# Designing a nanobody against a bacterial helix-turn-helix protein

The target, a bacterial helix-turn-helix protein or one domain of it: MPAKIEIDPYILDTLMRDLVGHDHRPSAYLVYLALVADAVNGRSTLSHAELAGRTGLSKRAVQDALRHLAGRGLVIVTRTHRTEPAVVEPRFPWRERRGTSAG

The starting nanobody binder, numbered sequentially along its chain: EVQLLESGGGLVQPGGSLRLSCAASGRTFSISVMGWFRQAPGKGREFVATIWRSGDGTYYGDSVKGRFTISRDNSKNTAYLQMNSLRAEDTAVYYCAALRGWADDITNPEEYDYWGQGTQVTVSS

The two are predicted to dock like this:
């Protein structure tokens, strides 16, 4: 049976308007939702092909969406080495402290 | 913009220990990964260690695994490198580095967006 997924209301009430309306990037919003839904301990290992399958987007659109999300600080995409699978961490910048560093 | 400030370098005898610190300031939310590289005279920058902002993920270069430990204090936006069992071969300028949100190879210095000024570590008897 599928697990229940809880979604931060900011994603529905604010981020949707920001990414879809302001940025004109509905694909970025869809990919972000898929990543939040898949993440375990804050990380998702879905491949670009798996993300494409889940969102109904092409693999190129998924890549473009991930680049946009990374530029907006909404995901982190890293590989240990080029041949390793990517790990994607969705971020929630509205929750974090602003203008403060540990110094 | 992000500024990185290293501290903790110095002169130490073989077998000794040092603890390096790297404090990040500015737009630190954008930093996804912090790490350390080192450069000995006449050599390129060698990957030392990296730590992800979220979770407990760490990764070490083969030459330091088991001797060095990277850690971080997210409330201070600071990464630490505990260097134990130091050897003459560890002598180098150590650079703190950070990247924003996309890296296809975290061991490649060209992937990193921000760099500190470097701190000298010298292991000599």
């Amino acid at each position: 049976m599928p697990a229940k997924i809880e979604i931060d209301p900011y994603i529905l009430d604010t981020l949707m308007r920001d990414l879809v309306g302001h940025d004109h990037r509905p694909s970025a919003y869809l990919v972000y939702l898929a990543l939040v839904a898949d993440a375990v301990n804050g990380r998702s290992t879905l491949s670009h092909a798996e993300l494409a399958g889940r969102t109904g987007l092409s693999k190129r659109a998924v890549q473009d969406a991930l680049r946009h999300l990374a530029g907006r600080g909404l995901v982190i995409v890293t590989r240990t080495h080029r041949t390793e699978p990517a790990v994607v961490e969705p971020r929630f910048p509205w929750r974090e402290r602003r203008g403060t560093s540990a110094g | 913009e992000v500024q990185l400030l290293e501290s903790g370098g110095g002169l130490v005898q073989p077998g000794g220990s040092l603890r390096l610190s790297c404090a990040a300031s500015g737009r630190t939310f954008s930093i996804s990964v912090m790490g350390w590289f080192r450069q000995a005279p006449g050599k390129g920058r060698e990957f030392v260690a990296t730590i992800w902002r979220s979770g407990d993920g760490t990764y070490y270069g083969d030459s330091v695994k088991g001797r060095f430990t990277i850690s971080r204090d997210n409330s201070k936006n600071t990464a630490y490198l505990q260097m134990n069992s130091l050897r003459a071969e560890d002598t180098a300028v150590y650079y703190c580095a950070a990247l924003r949100g996309w890296a296809d190879d975290i061991t490649n210095p060209e992937e990193y967006d921000y760099w500190g000024q470097g701190t000298q570590v010298t292991v000599s008897s």

Every structure and binding effect here is inferred by computation rather than observed.

## Step 1

Problem: Binder S54, in CDR2, hydrogen-bonds to target E89 and makes a backbone hydrogen bond with R43. What would you expect S54N to do to binding?

Solution: Probably weaken it, so the starting design remains the running best. The model finds no reliable pose; asparagine may fit less well than the smaller serine.

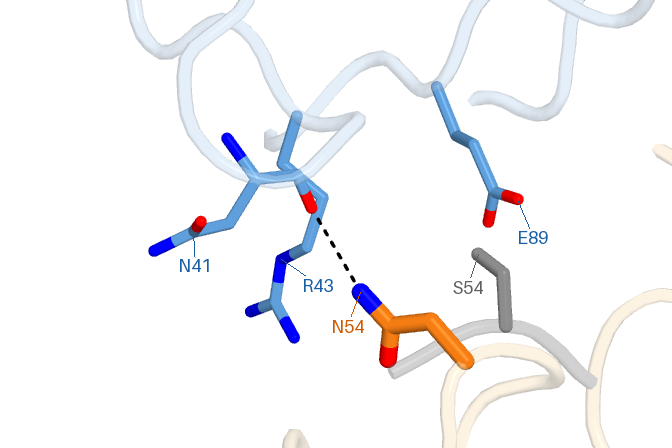
S54N near target N41, R43 and E89, with the old side chain gray, the new one orange and target residues blue. Here and below, any dashes link polar atoms that lie close in one sampled model; the text counts only contacts that most of the models share.

## Step 2

Problem: Binder F29 grazes target R91 and E96, while G101 pairs backbones with target V77. Suppose we swap in F29N/G101Y. Is that an upgrade?

Solution: No, a predicted downgrade, with uncertain placement. Tyrosine may crowd the backbone pairing, though either substitution could be responsible.

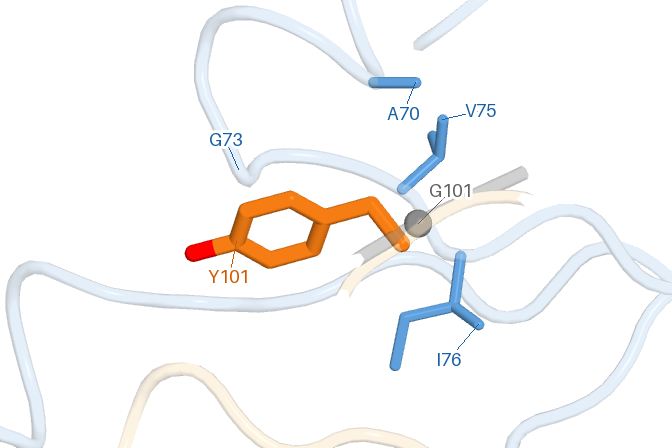
G101Y near target A70, V75 and I76.

## Step 3

Problem: Binder S32 rests against target I76, and S54 bonds with target R43 and E89. S32D/S54P: good idea or bad?

Solution: Bad; predicted binding drops, and docking is unresolved. Aspartate may suit a hydrophobic neighbour poorly, and proline offers no hydrogen-bond donor.

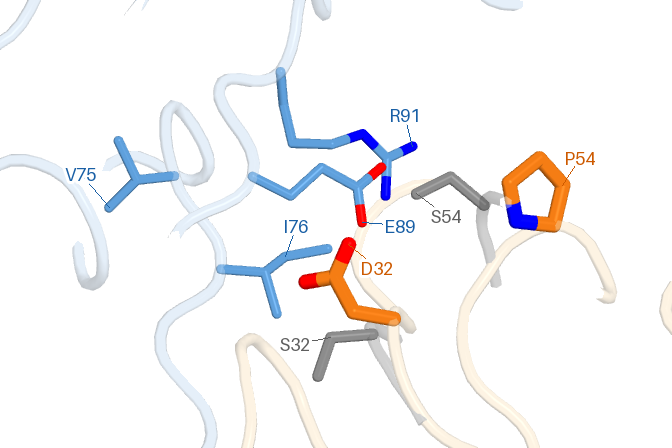
S32D/S54P, laid onto the earlier pose, near target I76, E89 and R91.

## Step 4

Problem: Binder R53 lies near the like-charged target R91; D113 has no lasting contact. Briefly, what is the expected effect of R53W/D113N?

Solution: It is expected to diminish binding, and no dependable pose emerges. Removing a repulsion sounds helpful, so the contacts do not explain this.

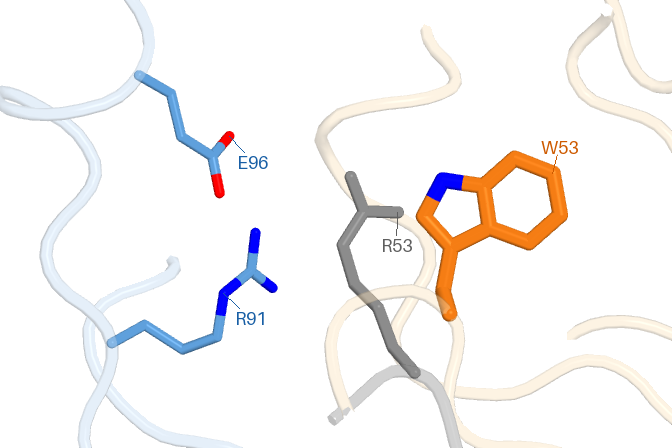
R53W near target R91 and E96.

## Step 5

Problem: Binder G101, in CDR3, hydrogen-bonds backbone to backbone with V77 on a target strand. Does binding survive G101S intact?

Solution: Yes, and it is predicted to improve, giving a new running best. Serine keeps the pairing and also touches target A70, apparently filling a small space beside the helix.

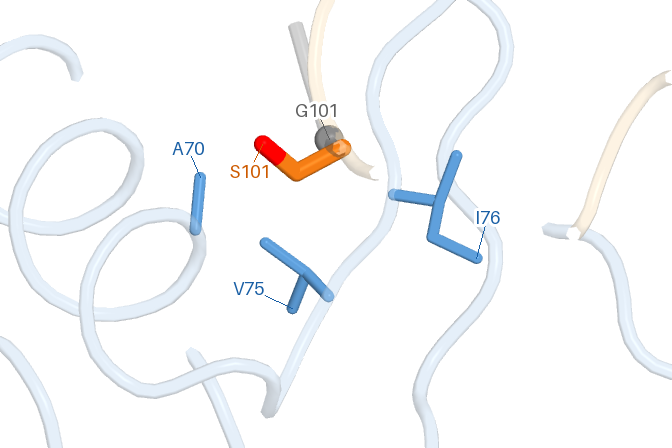
G101S near target A70, V75 and I76.

## Step 6

Problem: Binder Y59 lies against target T80 and hydrogen-bonds to H81, which binder D105 also touches. What might Y59I/D105R do to binding?

Solution: Probably weaken it greatly, so we keep the G101S design. The pose is unreliable. Isoleucine cannot make tyrosine's hydrogen bond, and arginine may be repelled by this arginine-rich target loop.

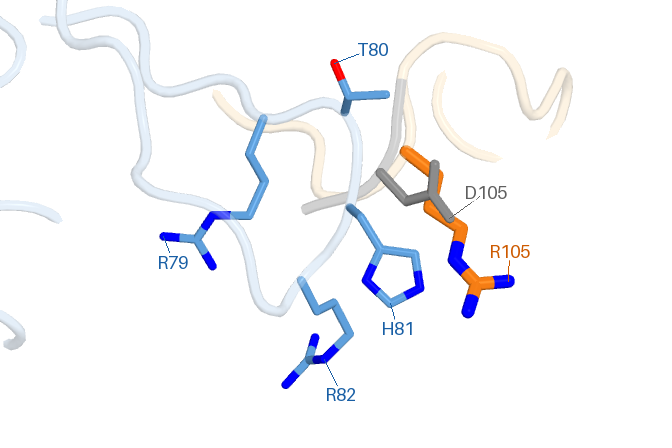
D105R near target loop residues R79 to R82.

## Step 7

Problem: Binder G57 brushes target R43, and D105 leans on target H81. Would G57N/D105G be an upgrade?

Solution: No, a large predicted downgrade, without a trustworthy pose. Both pairs that replace D105 fare badly, suggesting that its contact or charge matters, though neither isolates it.

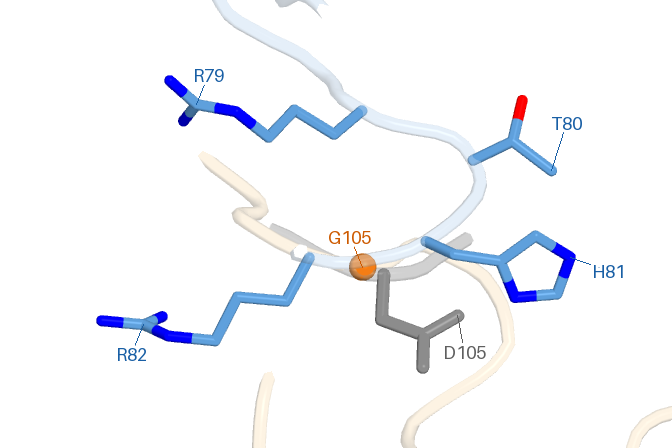
D105G near target loop residues R79 to R82.

## Step 8

Problem: In the running best, binder S32 contacts target I76, and S54 hydrogen-bonds to target E89. Is S32D/S54T a good idea?

Solution: No; predicted binding drops sharply, and placement is unclear. Threonine keeps a hydroxyl, but its branch may crowd the site, or aspartate may again sit badly beside target I76.

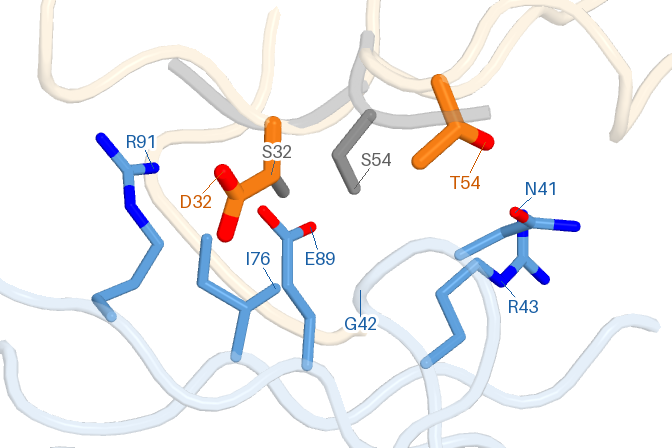
S32D/S54T, laid onto the earlier pose, near target R43, I76 and E89.

## Step 9

Problem: Binder I31 just reaches target R91, and L99 just reaches target T78. What is the expected effect of I31T/L99I?

Solution: It is expected to enhance binding, and both substitutions join the running best. Binder T31 makes no steady contact, I99 grazes target I76 and T78, and S54 loses its bond to target E89. These shifts do not clearly explain the gain.

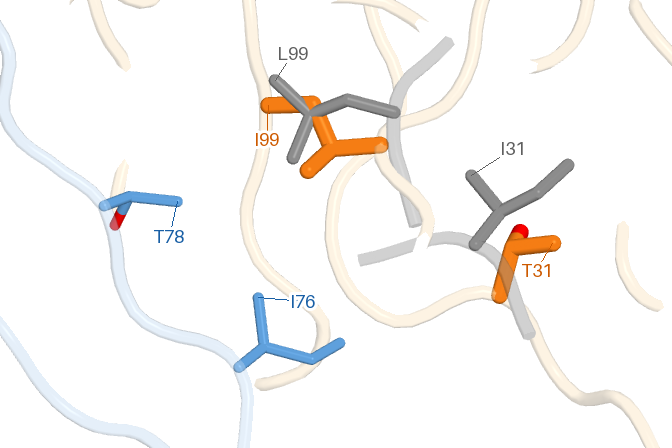
I31T/L99I with target I76 and T78.

## Step 10

Problem: Binder S54 now rests on target N41. Binder D104 forms a salt bridge with target R79 and pairs backbones with R82. Does binding survive S54D/D104W?

Solution: No, it weakens greatly in the prediction, and the pose is in doubt. Tryptophan cannot form the salt bridge, a plausible cause, although S54D may contribute.

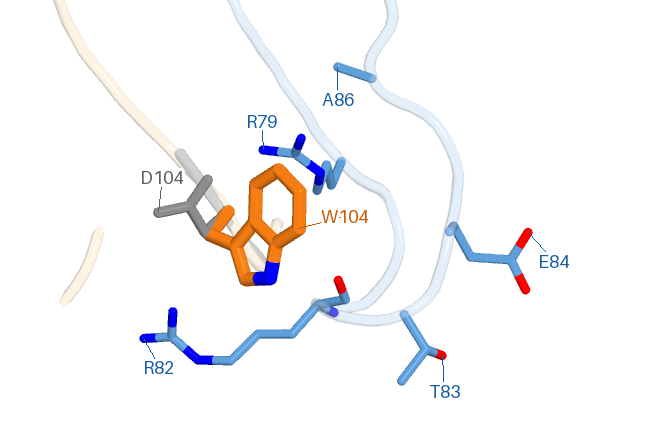
D104W, laid onto the earlier pose, near target R79, R82 and E84.

## Step 11

Problem: Binder W52 lies against target R43 and hydrogen-bonds to T78, while D104 pairs with target R79 and R82. What would you expect from W52Q/D104K?

Solution: Probably much weaker binding. No convincing pose appears. Glutamine gives up a broad aromatic surface, and lysine puts a positive charge among target arginines; either could be costly.

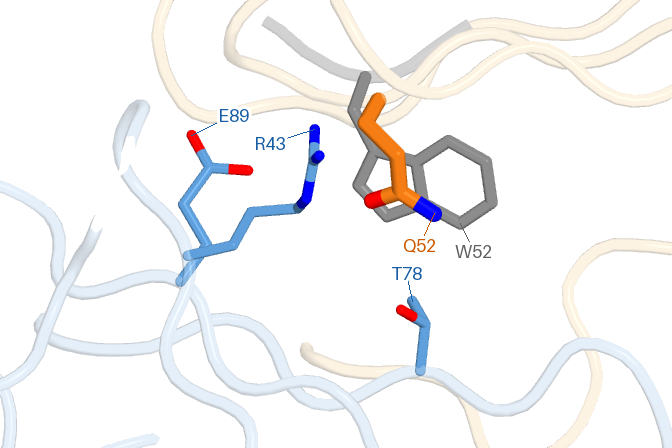
W52Q, laid onto the earlier pose, near target R43, T78 and E89.

## Step 12

Problem: In CDR1, binder S32 now only skims target I76, and V33 skims I76 and T78. Suppose we try S32L/V33I. An upgrade?

Solution: No, a steep predicted downgrade. Binder I33 packs against both target residues and R53 reaches target E89, while L32 has no lasting contact. The added packing leaves the loss unexplained.

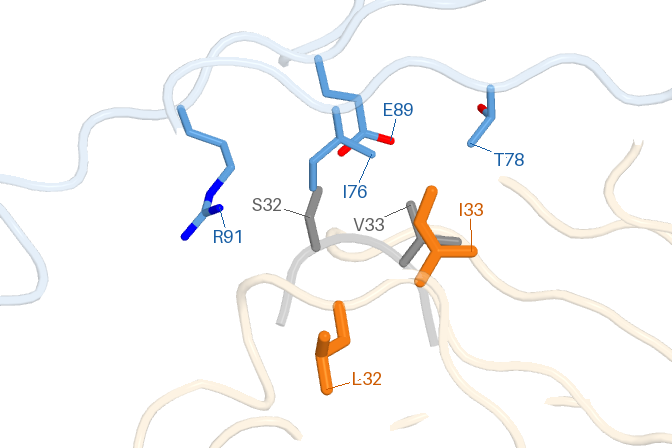
S32L/V33I near target I76, T78, E89 and R91.

## Step 13

Problem: Binder D104 and E111 form salt bridges with target R79 and R82, respectively. D104A/E111G: good idea or bad?

Solution: Bad; predicted affinity falls steeply, with no settled pose. Removing both acids probably leaves the two target arginines without partners.

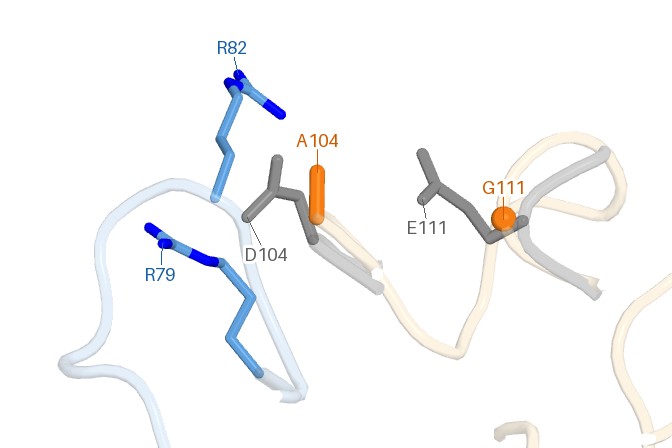
D104A/E111G near target R79 and R82.

## Step 14

Problem: Binder D56 lightly touches target N41 and R43; N108 has no regular contact. In short, what should D56N/N108R do?

Solution: It is expected to enhance binding, and becomes the running best. Binder N56 has no steady contact, and R108 sits near the like-charged target R82. However, binder D104 gains a salt bridge to target R67, which may explain the improvement. Neither substitution can be credited alone.

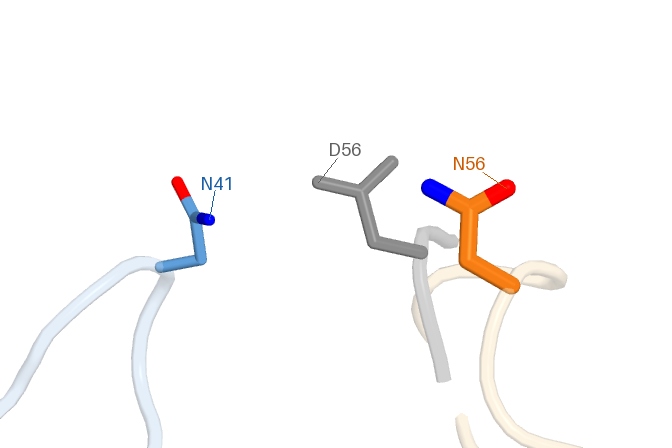
D56N near target N41.

## Step 15

Problem: Binder I99 grazes target T78, and D104 bridges target R67 and R79. Does binding come through I99L/D104N intact?

Solution: No, it is predicted to weaken, so the step 14 design stays. Binder L99 packs against target T78. Binder N104 hydrogen-bonds to target R79 and keeps the backbone bond with R82, but both salt bridges vanish. Charge probably matters here, although reverting position 99 may also cost something.

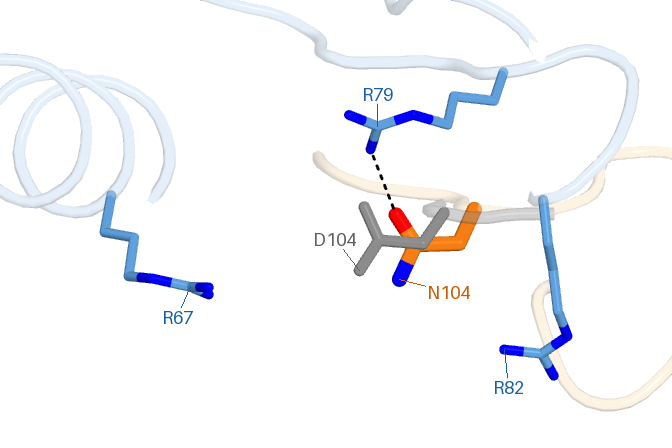
D104N near target R67, R79 and R82.

## Step 16

Problem: Binder Y59 contacts target T80 and hydrogen-bonds to H81; R100 brushes target I76. What might Y59H/R100M do to binding?

Solution: Probably weaken it greatly. Binder H59 still touches target T80 and M100 still brushes I76, while binder R53 now meets target R91. The H81 hydrogen bond disappears, perhaps because histidine is shorter, as does binder D104's bridge to target R67. Both losses may contribute.

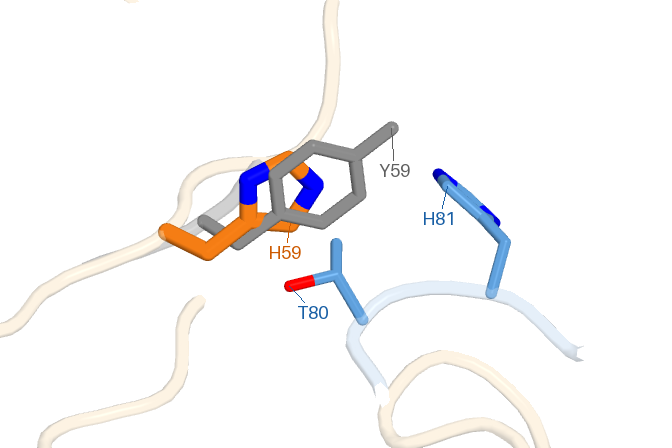
Y59H near target T80 and H81.

## Step 17

Problem: Binder T107 lightly touches target T80 and H81. Would swapping in T107I be an upgrade?

Solution: No, a predicted downgrade. Isoleucine packs against target H81, but binder W52 loses target R43 and binder D104 loses target R67. The larger side chain may shift the binder, sacrificing contacts elsewhere.

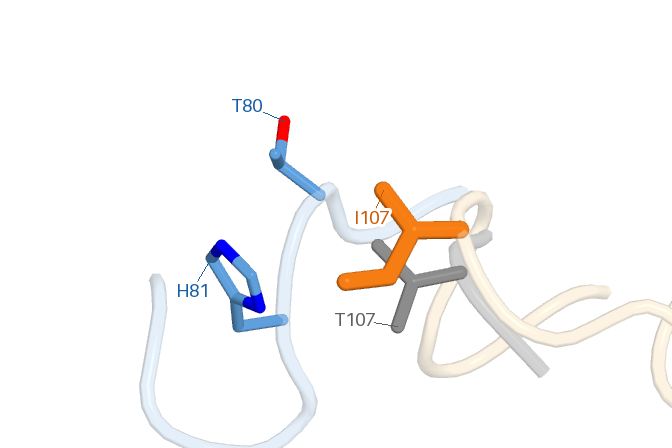
T107I near target T80 and H81.

## What the target wants

The overall best is the step 14 design, carrying I31T/D56N/L99I/G101S/N108R. It is predicted to bind far better than the start, with a confidently modelled interface.

Its sequence: EVQLLESGGGLVQPGGSLRLSCAASGRTFSTSVMGWFRQAPGKGREFVATIWRSGNGTYYGDSVKGRFTISRDNSKNTAYLQMNSLRAEDTAVYYCAAIRSWADDITRPEEYDYWGQGTQVTVSS

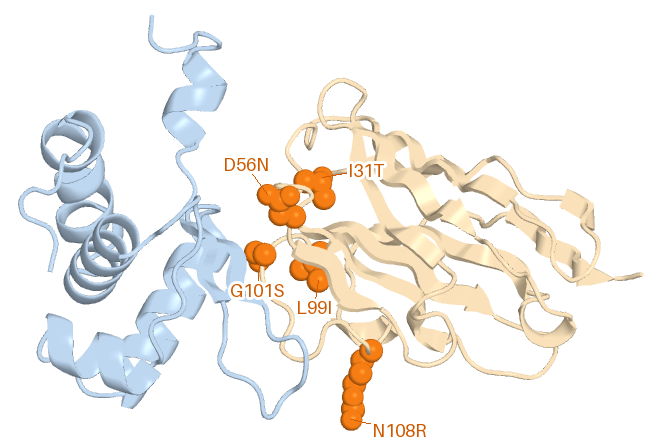
The final complex, with the target pale blue, the binder pale orange and side chains that differ from the start as orange spheres.

The predictions favor a CDR3 whose backbone, at S101, A103, D104 and I106, pairs with target V77, R79, T80 and R82. Binder position 101 suits a small serine beside target A70. The large aromatic W102 covers target L66, R67, A70 and V77, and the hydrophobic I106 lies on target T78 and T80, though neither is varied here.

They also favor acids facing this basic surface: binder D104 for target R67 and R79, E111 for R82, and D105 against H81. On the CDR2 side, the aromatic W52 and Y59 combine packing with hydrogen bonds to target T78 and H81. Support for these residues comes from modelled contacts and paired substitutions.

The predictions argue against removing those acids or aromatics, replacing binder S54, putting isoleucine at 107, or adding bulk at 32 and 33 together. Extra local packing is not enough on its own: the favored design preserves the backbone pairing and the salt bridges around it.